Biochemist: Which surface does this minibinder cover on its target, the UPF0342 protein CJ205_06735 from Aerococcaceae? Here are the sequences.

Target: MSNNIYDTANQLERDLRESELFASLKDAFEGIQNNEEASELFEEFKEASQKYQMYQMMGQQPSEEEQKELQELSERVTENEHIKALMDAEQQLNQLIQDINNIITKPLLEVYQPEQEEK

Starting binder, 94 residues: MLPDKQVLKIRLLIVKRLAGKDNPELISLYRQAKFIFGFIEQKFSELRAAQKRYSENGDDKDLVEISFTNYQIEYAAEKFLEVEAKFYEALANQ

In silico complex, binder last:
């Protein structure tokens, strides 16, 4: 009996599309899209994450005023129920995808860096 | 969507091998990719720690940190891919 690796991958895609987690993600995106205040606030949050990533990679420090603005932004983000729903759905989906990727890439890593047993 | 850290590591190892020891431009691009990958590794470590805290306590500040860190990783992965593309262009022109 043989498995076609592409048939298995296509079944995984179908299972993901039918999952409750995927439905939760879609619902959360719709909740933000239907709320202009939430959409604008979440865009600010993503822009801040990008800006602070750039600071860190360039060895720069944000000013004290920028740090205060980030804390205030984070508080507003946690108070918005639409944004919280999206963050929660995304973190669960990202964890699932990471787990799947770890499973499928394990044999590749064993070829390049053989796994060592540890106690 | 988060990148696959293990695939990025494999790609970096390939870039390292192809860079060799003689071409300063290739070596410089490899070092840039390595620096970005190191940042990505650090952020994945922070992500796992925040995920663990969130799973244990359900604190909104940890959920925010998870989301913030995820977007930082996505942006850094874009930069890794840009450097990798420059590497292969330089390799083809050497």
């Amino acid at each position: 009996m043989s498995n076609n690796i592409y048939d298995t991958a296509n079944q995984l895609e179908r299972d993901l599309r039918e999952s409750e987690l995927f439905a939760s993600l879609k619902d959360a995106f719709e909740g933000i899209q239907n709320n202009e205040e939430a959409s604008e606030l979440f865009e600010e949050f993503k822009e801040a994450s990008q800006k602070y990533q750039m600071y860190q990679m360039m060895g720069q420090q944000p000013s004290e005023e920028e740090q205060k603005e980030l804390q205030e932004l984070s508080e507003r983000v946690t108070e918005n129920e639409h944004i919280k729903a999206l963050m929660d759905a995304e973190q669960q989906l990202n964890q699932l995808i990471q787990d799947i990727n770890n499973i499928i890439t394990k044999p590749l890593l064993e070829v390049y860096q053989p796994e060592q047993e540890e106690k | 969507m988060l990148p696959d850290k293990q695939v990025l590591k494999i790609r970096l190892l390939i870039v390292k091998r192809l860079a060799g020891k003689d071409n300063p431009e290739l070596i410089s691009l490899y070092r840039q990719a390595k620096f970005i990958f190191g940042f990505i590794e650090q952020k994945f470590s922070e992500l796992r720690a925040a995920q663990k805290r969130y799973s244990e306590n359900g604190d909104d500040k940890d959920l925010v940190e998870i989301s913030f860190t995820n977007y930082q990783i996505e942006y850094a992965a874009e930069k890794f891919l840009e450097v990798e593309a420059k590497f292969y262009e330089a390799l083809a022109n050497q």

Structural biologist: It covers a mostly helical surface. Binder helix 3 lies across target F45, S49 and M87, helix 2 reaches target M57 and Q91, and the opening loop and helix 1 follow the target from N94 to Y112. All structures are computed, and effects on binding are a model's assessment of the interface, with nothing measured. Each mutant is compared with the template, meaning the best design so far.

Biochemist: Take L63K in binder helix 3, where leucine rests against target M87 and D88. What does lysine do?

Structural biologist: The mutant is expected to bind about as well as the template, which stays unchanged. Lysine keeps both contacts, forms a salt bridge with D88 and makes a backbone hydrogen bond with target Q91. Those gains may be offset by the nearby positive charge of target K84 and by binder Y54 losing its hold on D88 and Q91.

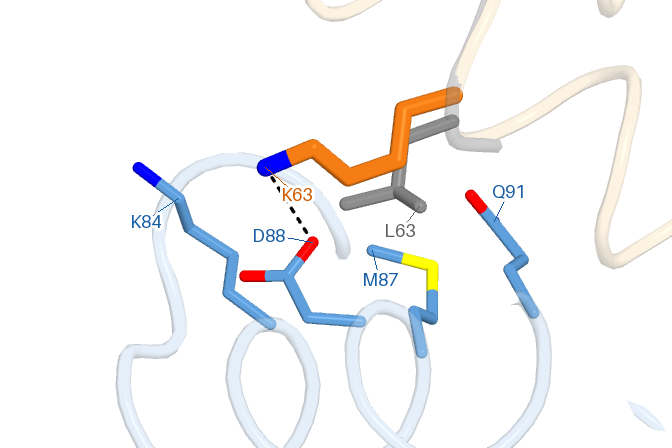
L63K, with the old side chain in gray, the new one in orange, and target K84, M87, D88 and Q91 in blue. The close-ups each come from a single predicted structure, whose polar contacts are dashed; a bond that most other predictions lack is treated as absent in the text.

Biochemist: In helix 1, binder K9 only grazes target Q113. What about K9T?

Structural biologist: Predicted binding hardly moves, so lysine stays. Threonine meets target L109, and binder L13 picks up target Y112, but the added packing apparently counts for little.

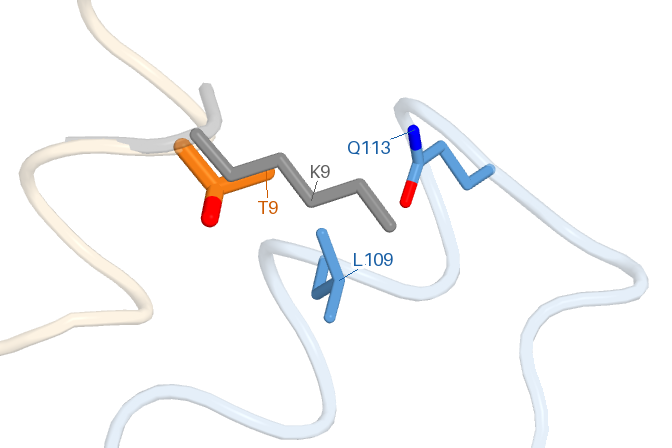
K9T beside target L109 and Q113.

Biochemist: Binder Y71, in helix 3, lies against target F42 and K46 and hydrogen-bonds to E90. How does Y71S fare?

Structural biologist: It is expected to be neither a stronger nor a weaker binder, and is not kept. Serine gives up the ring's contacts and hydrogen-bonds to target S49, which may make up for the lost packing.

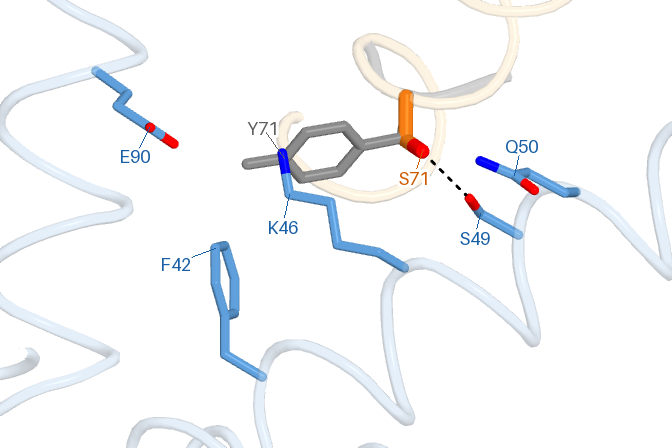
Y71S among target F42, K46, S49 and E90.

Biochemist: What if L63T replaces the binder leucine that touches target M87 and D88?

Structural biologist: That mutant is expected to be a weaker binder, so leucine remains. Threonine reaches M87 but not D88, and binder Y54 loses its hydrogen bond to D88. A short, branched side chain probably cannot span this patch.

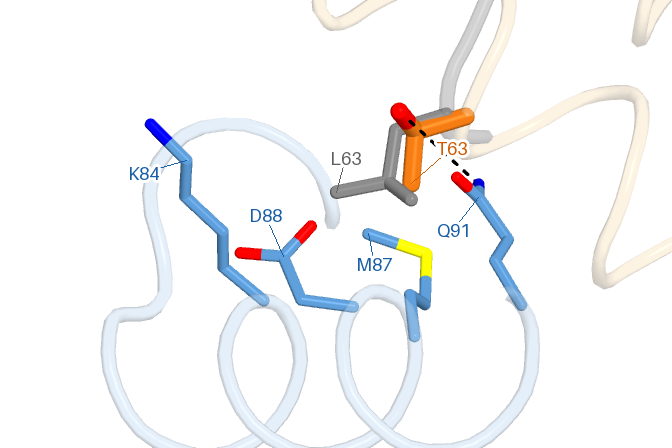
L63T with target K84, M87, D88 and Q91.

Biochemist: Binder Q51, in helix 2, brushes target Q95 and Q98. What comes of Q51F?

Structural biologist: No real change in binding is predicted, and the template keeps glutamine. The ring settles against target Q91 and Q95, polar neighbours that presumably offer little reward for a hydrophobic group.

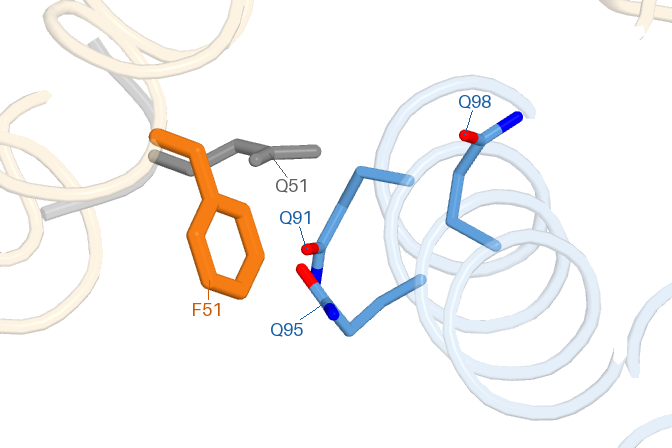
Q51F near target Q91, Q95 and Q98.

Biochemist: And K9R, at the binder lysine that just reaches target Q113?

Structural biologist: Expected binding is much the same, so the mutation is left out. Arginine merely skims target Q113 and Q116, suggesting that either positive side chain stays peripheral.

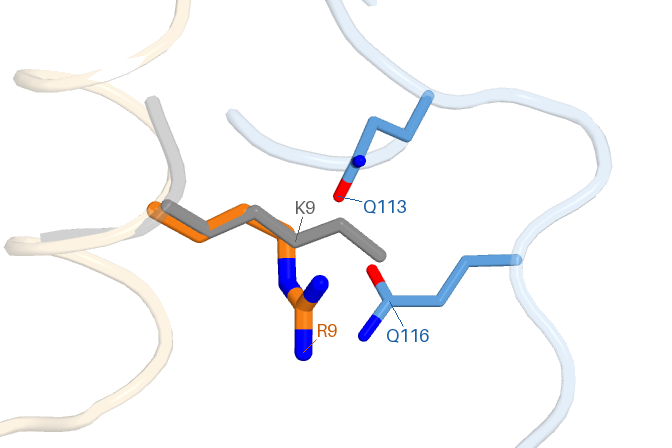
K9R alongside target Q113 and Q116.

Biochemist: In the binder's opening loop, D4 sits against target N101. What does D4F do?

Structural biologist: It is expected to give a comparable binder, and aspartate stays. Phenylalanine keeps N101 and adds target I97, while binder V64 loses touch with target T78. The gain and loss may cancel.

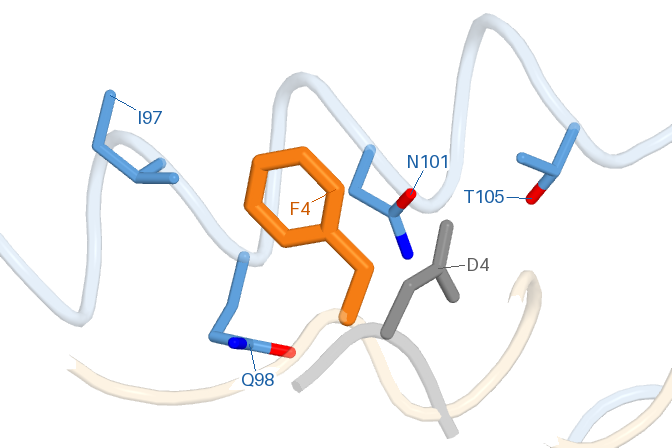
D4F with target I97, Q98, N101 and T105.

Biochemist: How about K9L, swapping the binder lysine at the fringe of target Q113 for something hydrophobic?

Structural biologist: The binding prediction is level with the template, which stands. Leucine leans on target L109, as threonine does. With charged, polar and hydrophobic residues faring alike, this position seems to contribute little.

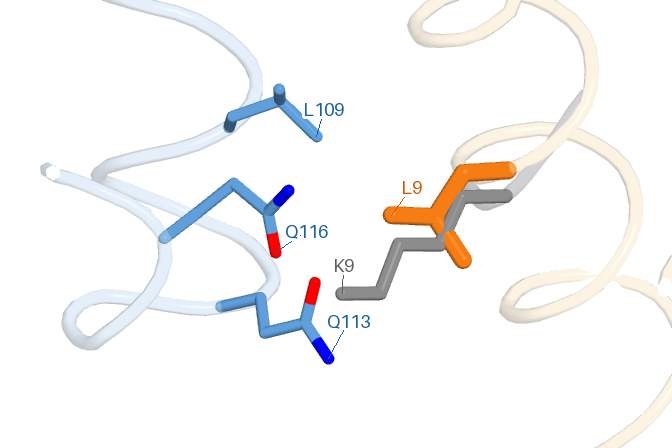
K9L near target L109, Q113 and Q116.

Biochemist: Y71F removes the binder hydroxyl that bonds to target E90, leaving the ring that meets target F42 and K46. What happens?

Structural biologist: This mutant is expected to be a stronger binder and becomes the template. The ring holds F42 and K46 and adds target F45 and S49. It probably sits better in this partly aromatic patch without a hydroxyl to accommodate. Serine has no ring to offer, which could explain why it brings no such gain.

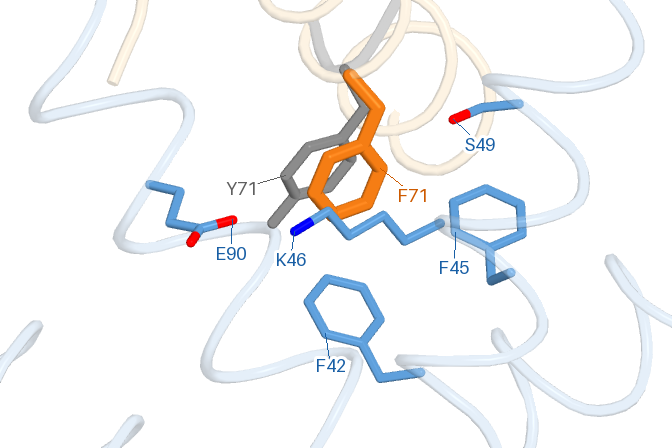
Y71F among target F42, F45, K46, S49 and E90.

Biochemist: With Y71F in place, what about D4N, at the binder aspartate resting on target N101?

Structural biologist: A stronger binder is expected, so D4N joins Y71F in the template. Asparagine still touches N101, while binder Q6 gains a hydrogen bond to target T105. A small neutral amide may help this segment settle. Losing the charge is unlikely to be the whole reason, since D4F removes it too, albeit on the earlier template.

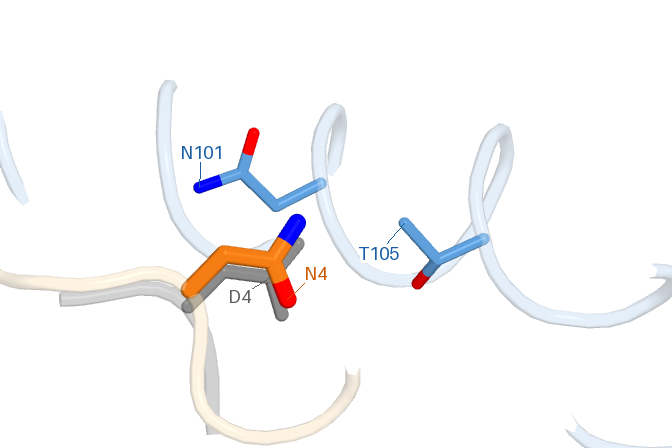
D4N beside target N101 and T105.

Biochemist: Binder L63 now contacts target M87, D88 and Q91. How does L63A compare?

Structural biologist: It is expected to be a weaker binder and is set aside. Alanine retains only a glancing contact with M87. As with threonine, the side chain seems too short to cover the patch.

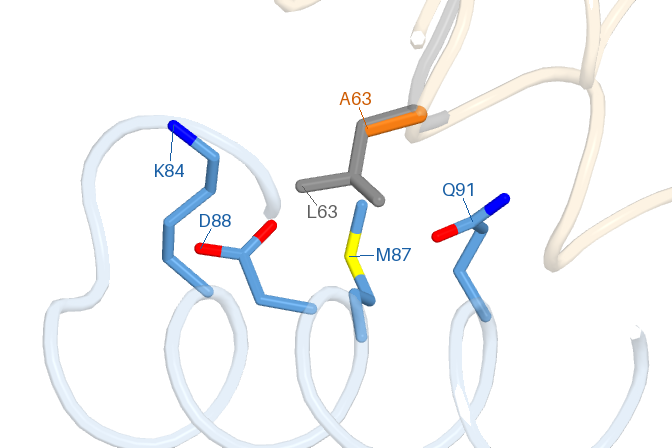
L63A with target K84, M87, D88 and Q91.

Biochemist: And L63Y, putting a ring where that leucine meets target M87, D88 and Q91?

Structural biologist: Here the expectation is a far weaker binder, so the template keeps leucine. Tyrosine holds M87 but trades D88 and Q91 for target T78 and K84. Distant contacts shift too, with binder Q6 losing its packing against target T105 and binder F44 leaving target Q98. The rigid ring may force the binder to sit differently.

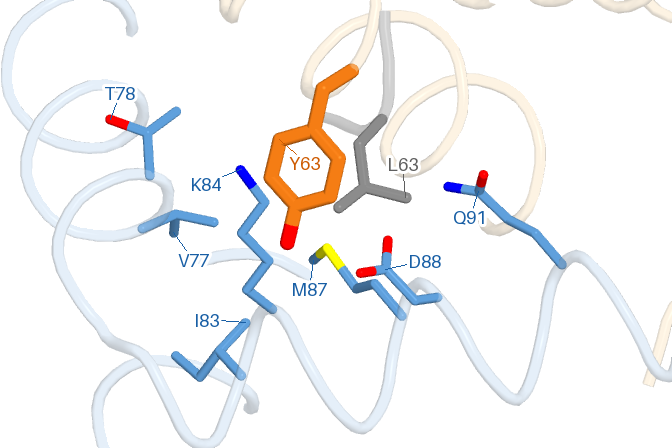
L63Y surrounded by target T78, K84, M87, D88 and Q91.

Biochemist: Binder Q6, in helix 1, hydrogen-bonds to target T105 and lies against it and L109. What does Q6N change?

Structural biologist: Very little in predicted binding, so glutamine is retained. Asparagine bonds to target N102 and T105 and still touches L109, while binder F44 loses target Q98. Either amide seems able to serve here.

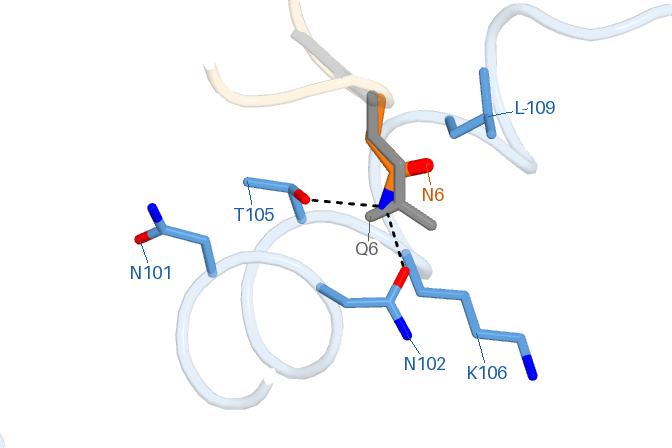
Q6N near target N102, T105 and L109.

Biochemist: In helix 3, binder V64 nestles against target F45 and T78. What about V64F?

Structural biologist: The mutant is expected to be a much weaker binder and is not carried forward. Phenylalanine keeps F45 but meets target S74 and V77 in place of T78, and binder Q72 loses a hydrogen bond to the backbone of target S49. A bulky, inflexible group here probably disturbs the seating of the helix.

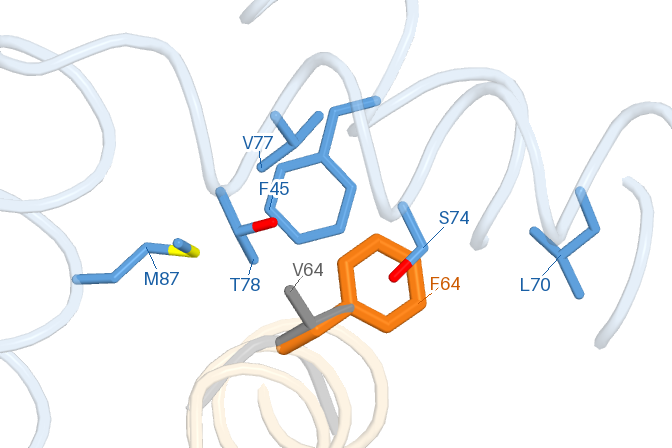
V64F among target F45, S74, V77 and T78.

Biochemist: Binder F39, in helix 2, presses on target Q53 and M57. How does F39A turn out?

Structural biologist: It is expected to be a stronger binder, and the template now carries F39A with D4N and Y71F. Alanine itself scarcely reaches either residue, but binder K43 now meets target Q53, binder Y75 meets target M54, and binder K79 meets target M57. Removing the ring plausibly lets these neighbours close in.

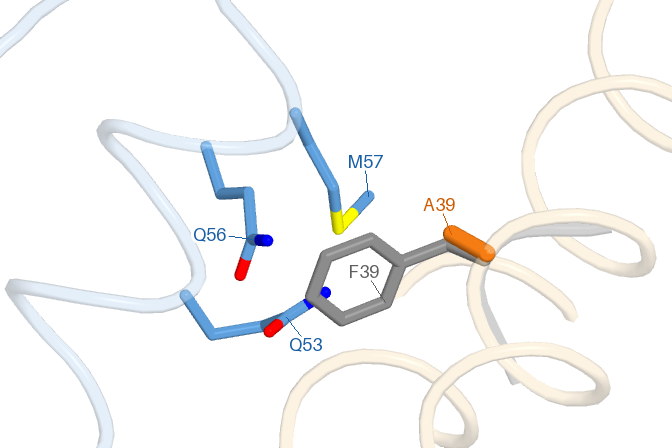
F39A beside target Q53, Q56 and M57.

Biochemist: Binder D60, in helix 3, touches target T78 and forms a salt bridge with K84. What does D60E do?

Structural biologist: Binding is predicted to be about equal, so aspartate stays. Glutamate preserves both interactions and adds packing against target K84. The charge pair apparently works at either length.

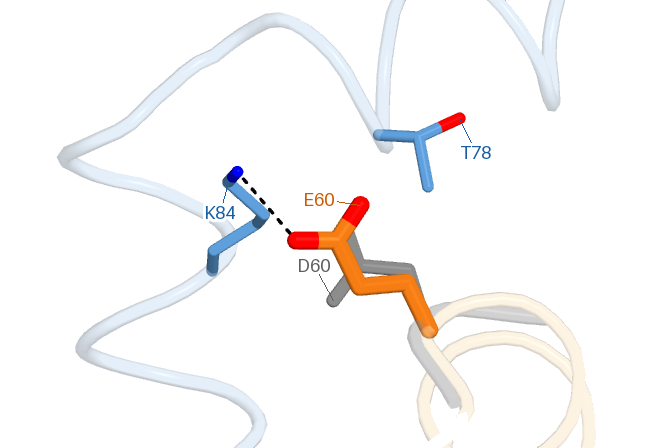
D60E with target T78 and K84.

Biochemist: What of V64T, placing a hydroxyl where the binder's valine meets target F45 and T78?

Structural biologist: A similar binder is expected, leaving the template as it is. Threonine keeps F45 and hydrogen-bonds to T78. Its shape is close to valine's, which likely explains the tolerance.

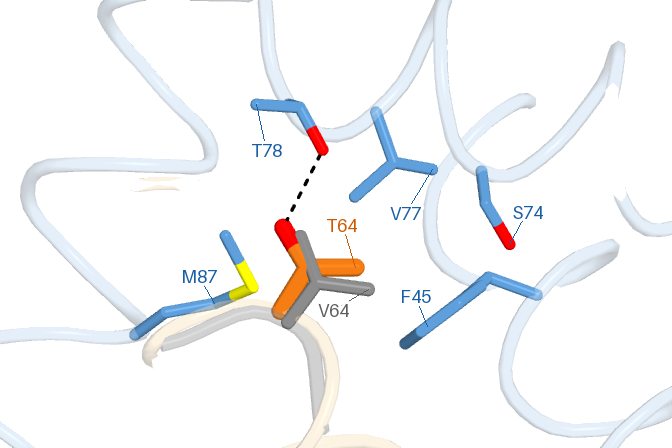
V64T near target F45, S74, V77 and T78.

Biochemist: And V64R, at that same valine against target F45 and T78?

Structural biologist: It is expected to bind on a par with the template, and valine remains. Arginine gives up F45, lies along target S74 and T78, and hydrogen-bonds to T78. Unlike phenylalanine, it can presumably bend to fit, so size alone does not seem to be the obstacle here.

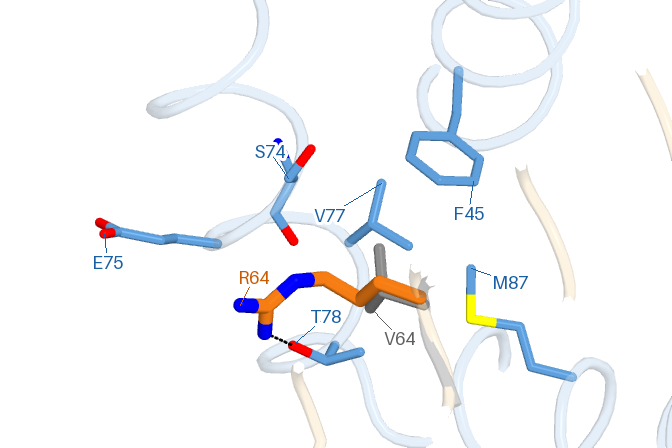
V64R with target F45, S74, V77 and T78.

Biochemist: Which design comes out best overall?

Structural biologist: The one carrying D4N, F39A and Y71F. It is expected to be a far stronger binder than the starting design, and its interface is predicted with confidence.

Its sequence is: MLPNKQVLKIRLLIVKRLAGKDNPELISLYRQAKFIFGAIEQKFSELRAAQKRYSENGDDKDLVEISFTNFQIEYAAEKFLEVEAKFYEALANQ

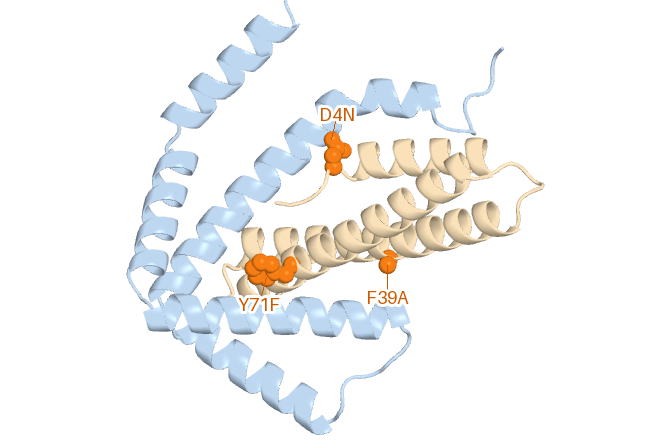
The whole final complex, with the target in pale blue, the binder in pale orange, and the side chains changed by D4N, F39A and Y71F as orange spheres.

Biochemist: So what does this target want from a binder?

Structural biologist: The predictions favor a closely fitted hydrophobic face on helix 3. That means phenylalanine at binder position 71, against target F42 and F45, and a side chain with reach but no ring at 63, against target M87 and D88, where leucine and lysine both serve. Position 64 accepts compact valine or threonine, or flexible arginine. Binder F68 also lies against target F45 and Y52, though no mutant tests its importance.

Around that face, they favor alanine over phenylalanine at binder position 39 and asparagine at 4. Either amide suits position 6, near target T105, and either acid suits 60, opposite target K84. Extra packing at binder positions 9 and 51 brings no predicted benefit. The changes to avoid, by these predictions, are shortening position 63 to alanine or threonine and, above all, placing an aromatic ring at 63 or 64.